# Side-chain replacements in a minibinder against phosphoglycerate mutase

A tryptophan on a helix, flanked by alanines and charged residues, marks this site on bacterial 2,3-diphosphoglycerate-dependent phosphoglycerate mutase.

Target sequence: MSTVSLTPLTVTRWWLIRHAPVQNPDNVICGASDREADTGNRAAAAALAAGLPADALWLTSPLRRSRQTAQALWSRNPRLAGTAVVEPALAEQDFGGWEGISHDTAAARDAEAAARFWRNPARHAPPDGESFATVMERTAAALRRLTDLHAGRDVVAVIHAGSIRGALALALDLTPEAALRLRIDPWSLTRIDHYHTGTGSWSVGGVNQQVGTF

Starting binder sequence: DDDEDDKKEIKKARKVLKMMIEIAENFSDFDVFDDDDDDSLLKQLKEFLKFLERMEKNGRFKGIKKAAKRFKKIFRKFIKIARAAFGFRRD

Predicted structure:
């Protein structure tokens, strides 16, 4: 009796989670500043954790809010990994001199700098910060590398709106301007898959899903 | 209390208004009206620029503090629209 074994298509499955809301009563720009997450929405944490793959690799950014959100998810589903690798390239956009102040305050301090930024917020950087286009470039490079390194795995990444927009831009070949328009809410799930055929291809399974609240 | 300080402040405000007008002209996302305004944001920006140009041309800086408050208000409105249009909500 002979059997024909077909090698299955290798698919790397990304589960991109935007961290829980930041404790930000003054509505300031957070960016790369290391503010804490508010993980008190236990219903959102439980609903999201219930749908995550048990044998996935976990990534976080270096920022506390990413790690705190991952810990909240693990506490709701003990079958999850309980540990993560820190990936610095998936950190949020660095807003430089604007971190810790509101957009209104930044504009009041230097109206010309604010106007220059808003002329193209996807490509222009805040003073001493980085542009969203730069976030896209470093996110794309990181996703390509990590996708090849972890081919065939489920990868859960608890990260930021900017880096999730960057991931979607890679998958859909978006410009920075188009990608910046994507709405990515806290606790949301975004699904992209990489098919390891030829030069590779991406598919988007969902964007900004509010798991458990359809 | 120097006319040179007032002239410098008007020049700064005019420069920023010209940038805001350029932005509003190049992106349809700014083609919106306030709930209670008959005039678009673009029209309001252009009219305010003309007002500042008259102040500078005539050398009469009476009301410059009121103009500064108006500039703050219109710029805040512009920032609100820009954040919504470019996805910079409560991120």
């Amino acid at each position: 009796m002979s059997t024909v074994s077909l090698t299955p298509l290798t698919v790397t499955r990304w589960w991109l989670i935007r961290h829980a809301p930041v404790q930000n009563p003054d509505n300031v720009i957070c960016g790369a500043s290391d503010r804490e997450a508010d993980t008190g929405n236990r219903a959102a944490a439980a609903a999201l954790a219930a749908g995550l793959p048990a044998d996935a690799l976990w990534l976080t950014s270096p920022l506390r809010r990413s790690r705190q959100t991952a810990q909240a998810l693990w506490s709701r589903n003990p079958r999850l990994a309980g540990t993560a690798v820190v990936e610095p390239a998936l950190a949020e956009q660095d807003f430089g001199g604007w971190e810790g102040i509101s957009h209104d305050t930044a504009a009041a301090r230097d109206a010309e700098a604010a106007a220059r930024f808003w002329r193209n917020p996807a490509r222009h950087a805040p003073p001493d910060g980085e542009s969203f286009a730069t976030v896209m470039e470093r996110t794309a490079a990181a996703l390509r590398r990590l996708t090849d390194l972890h081919a065939g795995r489920d990868v859960v990444a608890v990260i930021h709106a900017g880096s999730i927009r960057g991931a979607l831009a890679l998958a859909l070949d978006l410009t920075p301007e188009a990608a910046l328009r994507l709405r990515i809410d806290p606790w949301s799930l975004t699904r992209i898959d990489h098919y390891h055929t030829g030069t590779g291809s991406w598919s988007v399974g969902g964007v900004n899903q509010q798991v458990g609240t359809f | 209390d120097d006319d040179e300080d007032d002239k410098k402040e008007i020049k700064k405000a005019r420069k920023v208004l010209k940038m805001m007008i350029e932005i509003a002209e190049n992106f349809s996302d700014f083609d919106v009206f306030d709930d209670d305004d008959d005039d678009s944001l673009l029209k309001q920006l252009k009219e305010f620029l003309k007002f500042l140009e008259r102040m500078e041309k005539n050398g009469r800086f009476k009301g410059i503090k009121k103009a500064a408050k108006r500039f703050k208000k219109i710029f805040r409105k512009f920032i609100k629209i820009a954040r919504a249009a470019f996805g910079f909500r409560r991120d």

The 91-residue binder meets that tryptophan, target Trp118, and its surroundings through helix 1, helix 3 and a C-terminal tail. All structures and outcomes here are computed, and none is measured in a laboratory.

## Design 1: R90Q

Binder Arg90, in the tail, only grazes target Arg18 and Asn27. After R90Q, predicted affinity is about level with that of the starting design. Gln90 makes a backbone hydrogen bond to target Arg18, but the arginine side chain seems to have contributed little. The replacement is not kept.

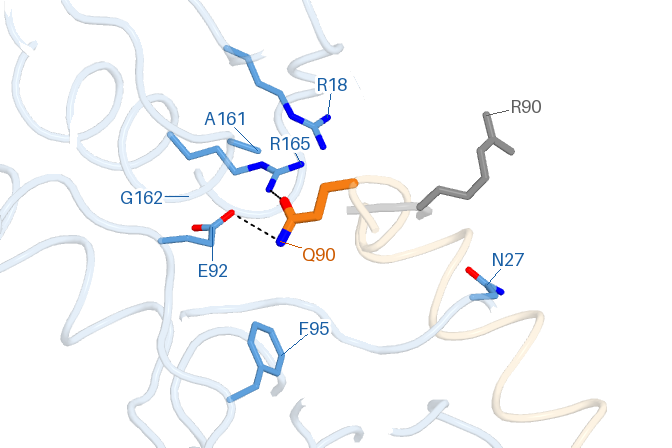
R90Q near target Arg18, Asn27 and Arg165, with the old side chain gray, the new one orange and target residues blue. The close-ups each come from a single predicted structure, whose polar contacts are dashed; the description keeps to bonds found in a majority of the models.

## Design 2: F75L and F78Y

In binder helix 3, Phe75 covers target Ala107, Ala111, Ala114 and Ala115, while Phe78 brushes target Trp118. Together, these replacements are predicted to disfavor binding, and both are dropped. No reliable pose emerges. Leucine may cover the alanine patch poorly, but neither change is isolated.

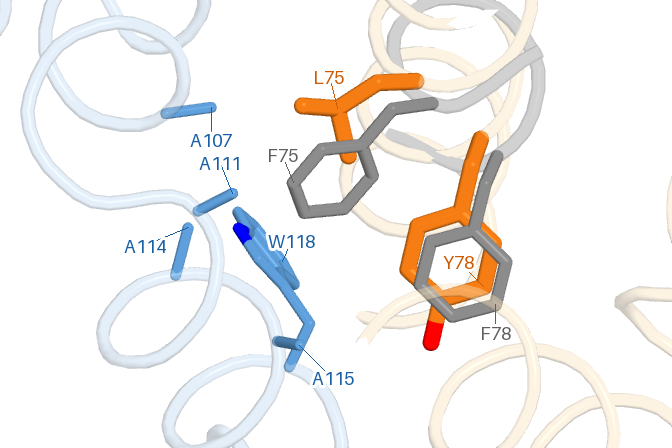
F75L and F78Y with target Ala107, Ala111, Ala114, Ala115 and Trp118.

## Design 3: F86L

Binder Phe86, at the end of helix 3, rests against target Trp118 and Pro121. The F86L variant is predicted to bind worse and is set aside. Its placement is uncertain, but the loss suggests that this surface favors a broad ring over a smaller, branched side chain.

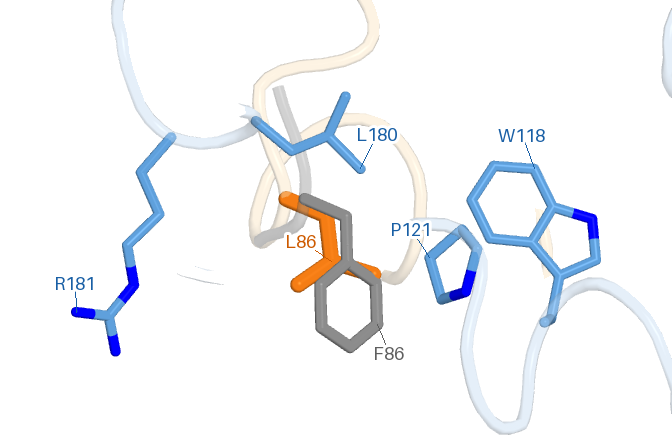
F86L with target Trp118, Pro121, Leu180 and Arg181.

## Design 4: I23L and F78L

Binder Ile23, in helix 1, contacts target Trp118 and Arg119, and binder Phe78 lightly touches the same tryptophan. As modelled, the variant looks neither better nor worse than the starting design, which stays. Leu23 keeps both contacts and Leu78 has no stable partner, suggesting that both positions have some latitude.

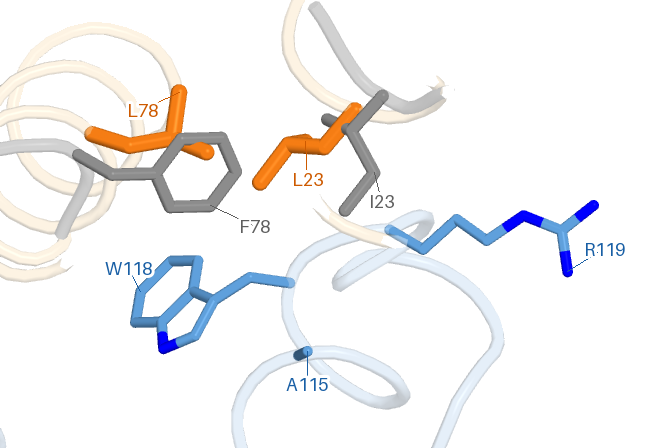
I23L and F78L with target Ala115, Trp118 and Arg119.

## Design 5: E22Y

Binder Glu22, in helix 1, forms a salt bridge with target Arg119. After E22Y, the binder shows a large predicted loss in affinity, so glutamate stays. The variant has no dependable pose. The likely cause is that neutral tyrosine cannot replace the charge pairing.

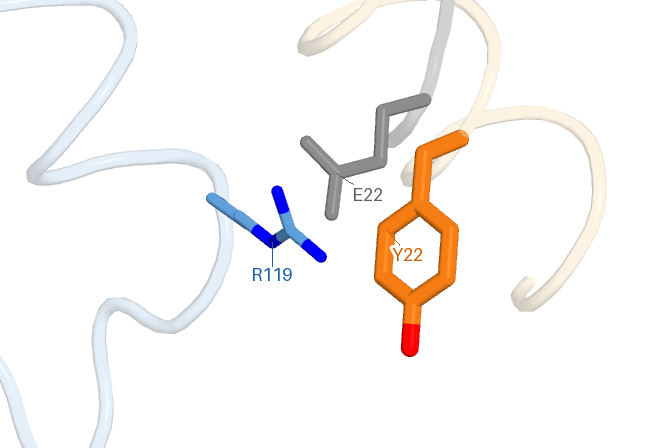
E22Y beside target Arg119.

## Design 6: F86W and R90D

Binder Phe86 lies on target Trp118 and Pro121, while Arg90 skims target Arg18 and Asn27. The pair appears to favor binding in the prediction and becomes the best design so far. Trp86 spans target Asn120, Pro121 and Glu177, and Asp90 hydrogen-bonds to target His103, although some packing is lost elsewhere. Either the larger ring or the charge reversal near target arginines could be responsible.

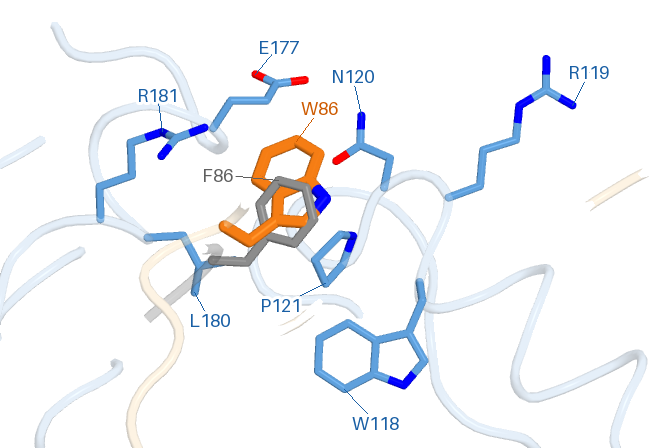
F86W with target Trp118, Asn120, Pro121 and Glu177.

## Design 7: A82W and D91S

Binder Ala82, in helix 3, sits against target Trp118, and the terminal Asp91 currently has no steady partner. The variant is predicted to bind far worse and is discarded. It cannot be placed reliably. Tryptophan may crowd a space that suits alanine, though removing the acidic side chain could also matter.

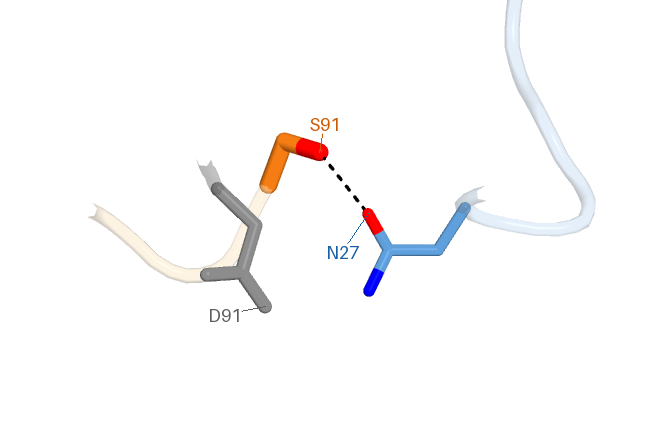
D91S near target Asn27.

## Design 8: I23M and F71G

Binder Ile23 now touches target Arg119, and Phe71 in helix 3 touches target Ala111. The modelled variant looks like a worse binder than the best design so far and is dropped. Met23 reaches target Trp118 as well as Arg119, but Gly71 loses contact. Glycine may both remove packing and loosen the helix, although its effect is not isolated.

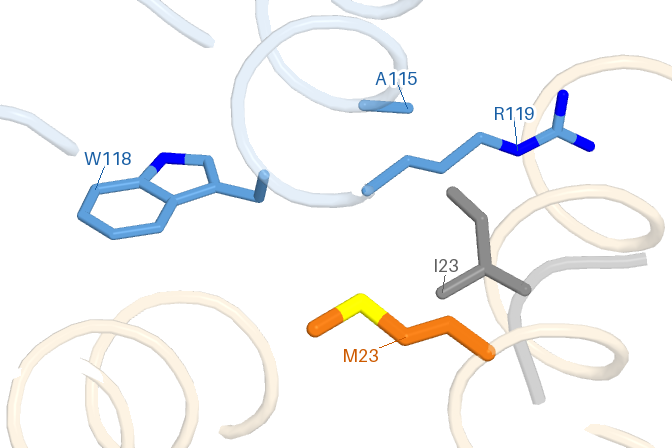
I23M with target Ala115, Trp118 and Arg119.

## Design 9: F75R and R83D

Binder Phe75 covers the target's alanine patch, and Arg83, also in helix 3, leans on target Trp118. After both replacements, predicted affinity falls, and neither is kept. Arg75 forms a salt bridge with target Asp104 and touches target Ala107, Ala108 and Trp118, while Asp83 makes no lasting contact. The added charge pairing apparently fails to offset the lost nonpolar packing.

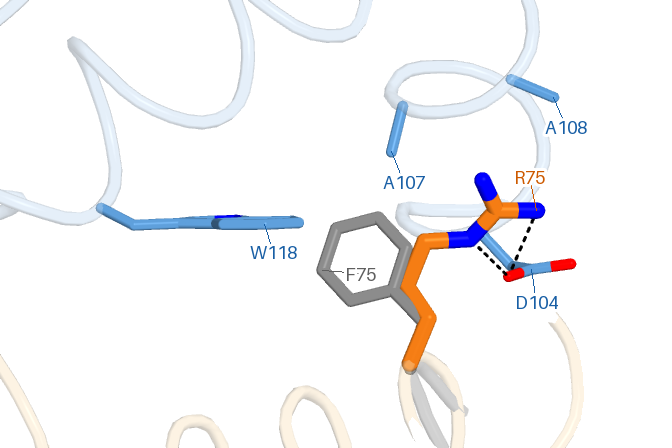
F75R with target Asp104, Ala107, Ala108 and Trp118, with the old binder overlaid on the new pose.

## Design 10: F88Y

Binder Phe88, in the tail, currently contacts only target Trp118. Taken on its own, F88Y is predicted to favor binding strongly, and it is carried forward. Tyr88 nestles among target His103, Phe117, Trp118, Pro121 and Leu180, and binder Trp86 gains a hydrogen bond to the backbone of target Trp118. The hydroxyl has no steady hydrogen bond itself, so better seating of the ring may explain the gain.

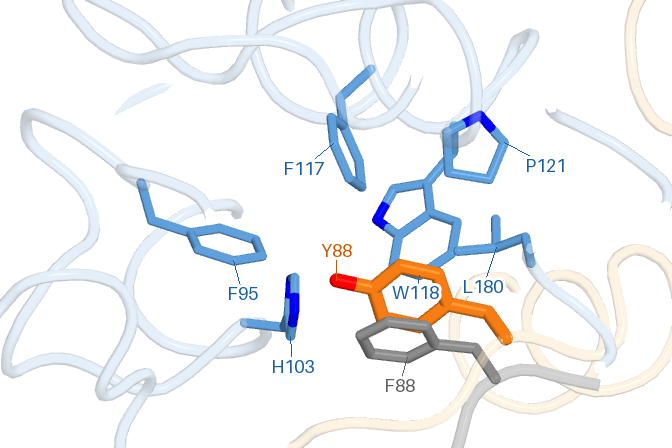
F88Y among target Phe95, His103, Phe117, Trp118, Pro121 and Leu180.

## Design 11: D91I

Binder Asp91 now forms salt bridges with target Arg18 and Arg165 and touches target Ala161. The D91I variant is predicted to bind worse, so aspartate stays. Ile91 rests on target Phe95 instead, probably a poor exchange for pairing with the arginines.

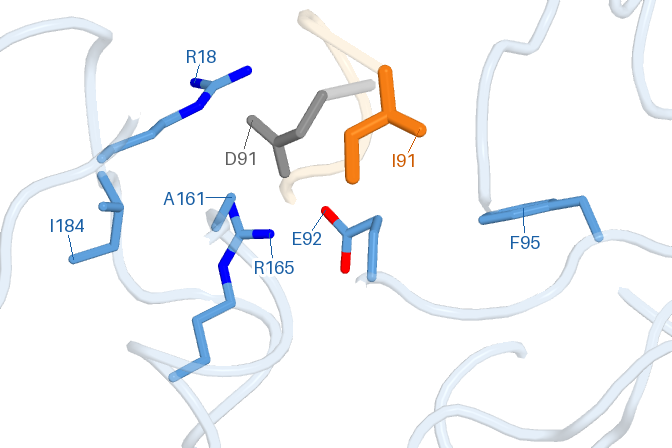
D91I with target Arg18, Phe95, Ala161 and Arg165.

## Design 12: W86Y and D91F

Binder Trp86 hydrogen-bonds to the target's Trp118 backbone and contacts its Arg119, Asn120, Pro121 and Glu177. Binder Asp91 pairs with target Arg18 and Arg165. As computed, the variant looks like a far worse binder and is rejected. Tyr86 touches only target Trp118 and Pro121, while Phe91 meets target Ile29, Phe95 and His103. The lost hydrogen bond and salt bridges may both contribute.

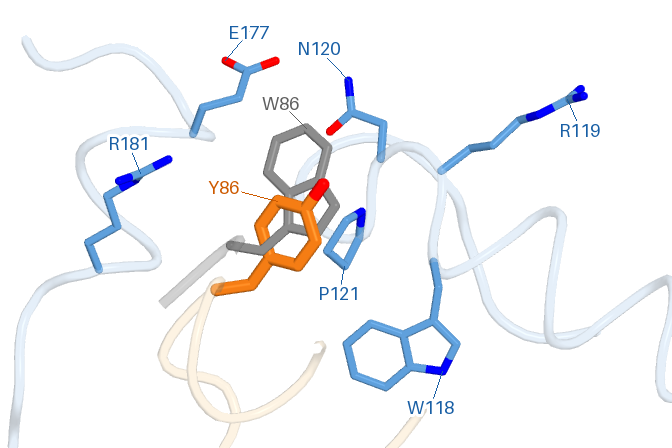
W86Y with target Trp118, Asn120, Pro121 and Glu177.

## Design 13: K12M

Binder Lys12, in helix 1, has no persistent target contact. After K12M, the binder shows a predicted loss in affinity, so lysine stays. Met12 gains packing against target Glu112, so the contacts do not explain the result. Lysine may offer longer-range attraction to that glutamate.

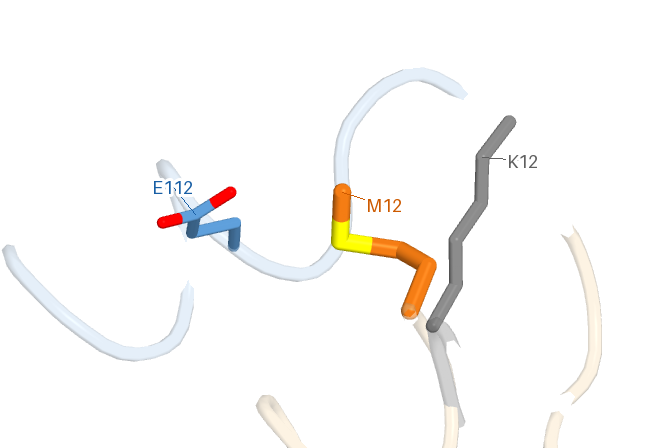
K12M beside target Glu112.

## Design 14: D91L

Binder Asp91 engages target Arg18, Ala161 and Arg165. On its own, D91L is expected to disfavor binding and is not retained. Leu91 merely grazes target Asn27. Binder Asp90 picks up a salt bridge with target Arg18, but this apparently cannot substitute for an acidic final residue.

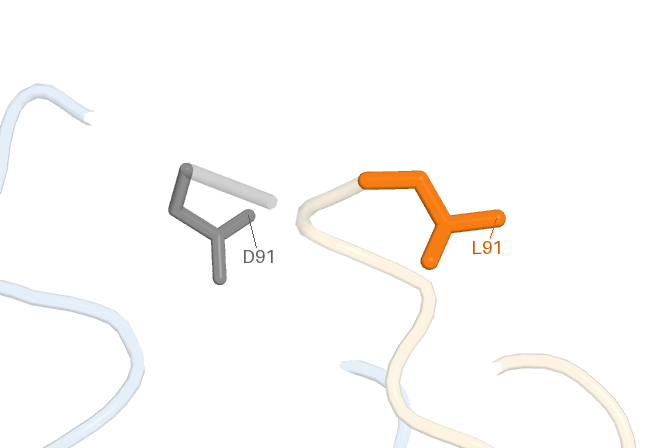
D91L, with the old binder overlaid on the new pose and no target residue close enough to draw.

## Design 15: A24V and V32K

Neither binder Ala24, in helix 1, nor Val32, in a loop, steadily touches the target. The variant is predicted to bind better and becomes the best design so far. Val24 and Lys32 also lack target partners, and binder Asp90 loses its hydrogen bond to target His103. The contacts leave the gain unexplained, though an effect on the binder's own fold is possible.

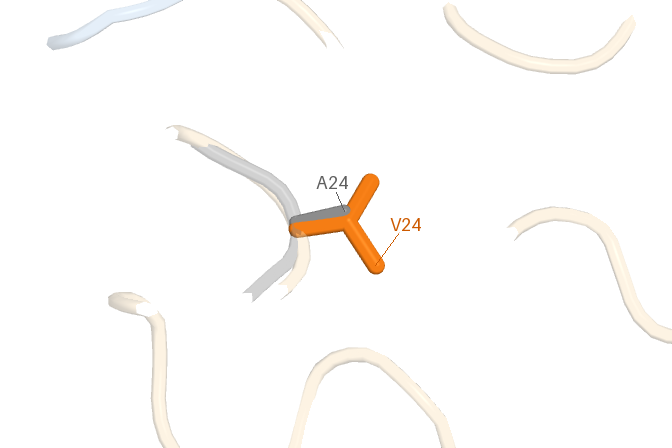
A24V, with no target residue close enough to draw.

## Design 16: V16T and Y88L

Binder Val16, in helix 1, contacts target Ala111 and Glu112, while Tyr88 lies against target Phe117, Trp118, Pro121 and Leu180. In the prediction, the variant looks like a far worse binder and is dropped. Thr16 keeps only target Ala111, and Leu88 only target Trp118 and Leu180. Losing the ring is a plausible cause, but the more polar threonine may share responsibility.

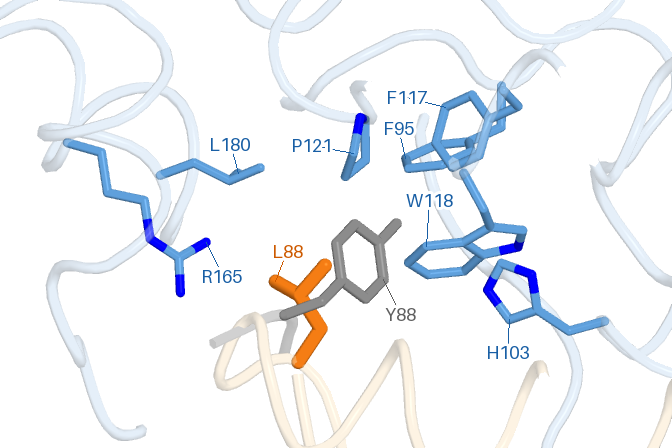
Y88L with target Phe117, Trp118, Pro121 and Leu180.

## Design 17: I23T and F30D

Binder Ile23 touches target Arg119, and loop residue Phe30 has no regular target partner. After both replacements, predicted affinity roughly matches that of the best design so far, which stays unchanged. Thr23 preserves the contact and Asp30 makes none, suggesting that the interface needs little hydrophobic bulk at either position.

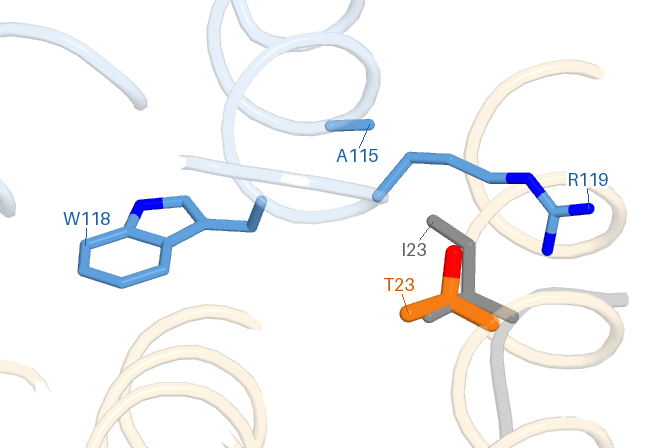
I23T with target Ala115, Trp118 and Arg119.

## The final design and what the target favors

The best design overall carries A24V, V32K, F86W, F88Y and R90D. It has a confidently modelled interface and is predicted to bind far better than the start.

Final binder sequence: DDDEDDKKEIKKARKVLKMMIEIVENFSDFDKFDDDDDDSLLKQLKEFLKFLERMEKNGRFKGIKKAAKRFKKIFRKFIKIARAAWGYRDD

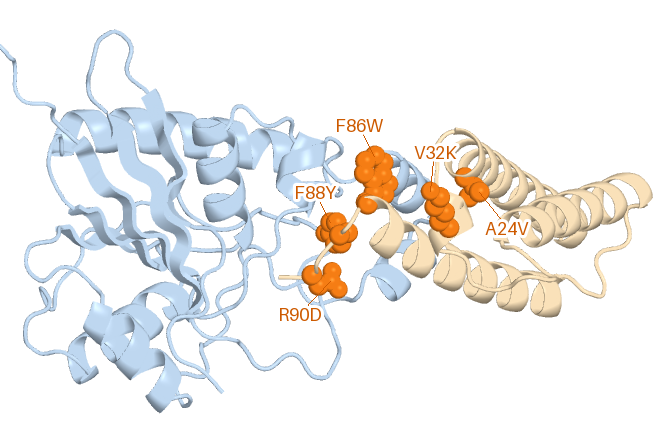
The final complex, with the target pale blue, the binder pale orange and side chains that differ from the start as orange spheres.

The predictions favor aromatic binder residues around target Trp118. Tyr88 has the clearest support, while Trp86 and Phe75, which covers the alanine patch, are supported by paired replacements. Binder Val16, Phe71, Ile79, Arg83 and a small Ala82 add packing, though their individual contributions are untested.

They also favor complementary charges around this core: binder Glu22 against target Arg119, binder Asp91 against target Arg18 and Arg165, and possibly binder Lys12 near target Glu112. Binder position 23 appears tolerant of leucine or threonine.

The predictions argue against leucine at binder position 86 and against trading the acids at 22 or 91 for bulky neutral side chains. With less certainty, they also disfavor removing the rings at 71, 75 or 88 and adding bulk at 82.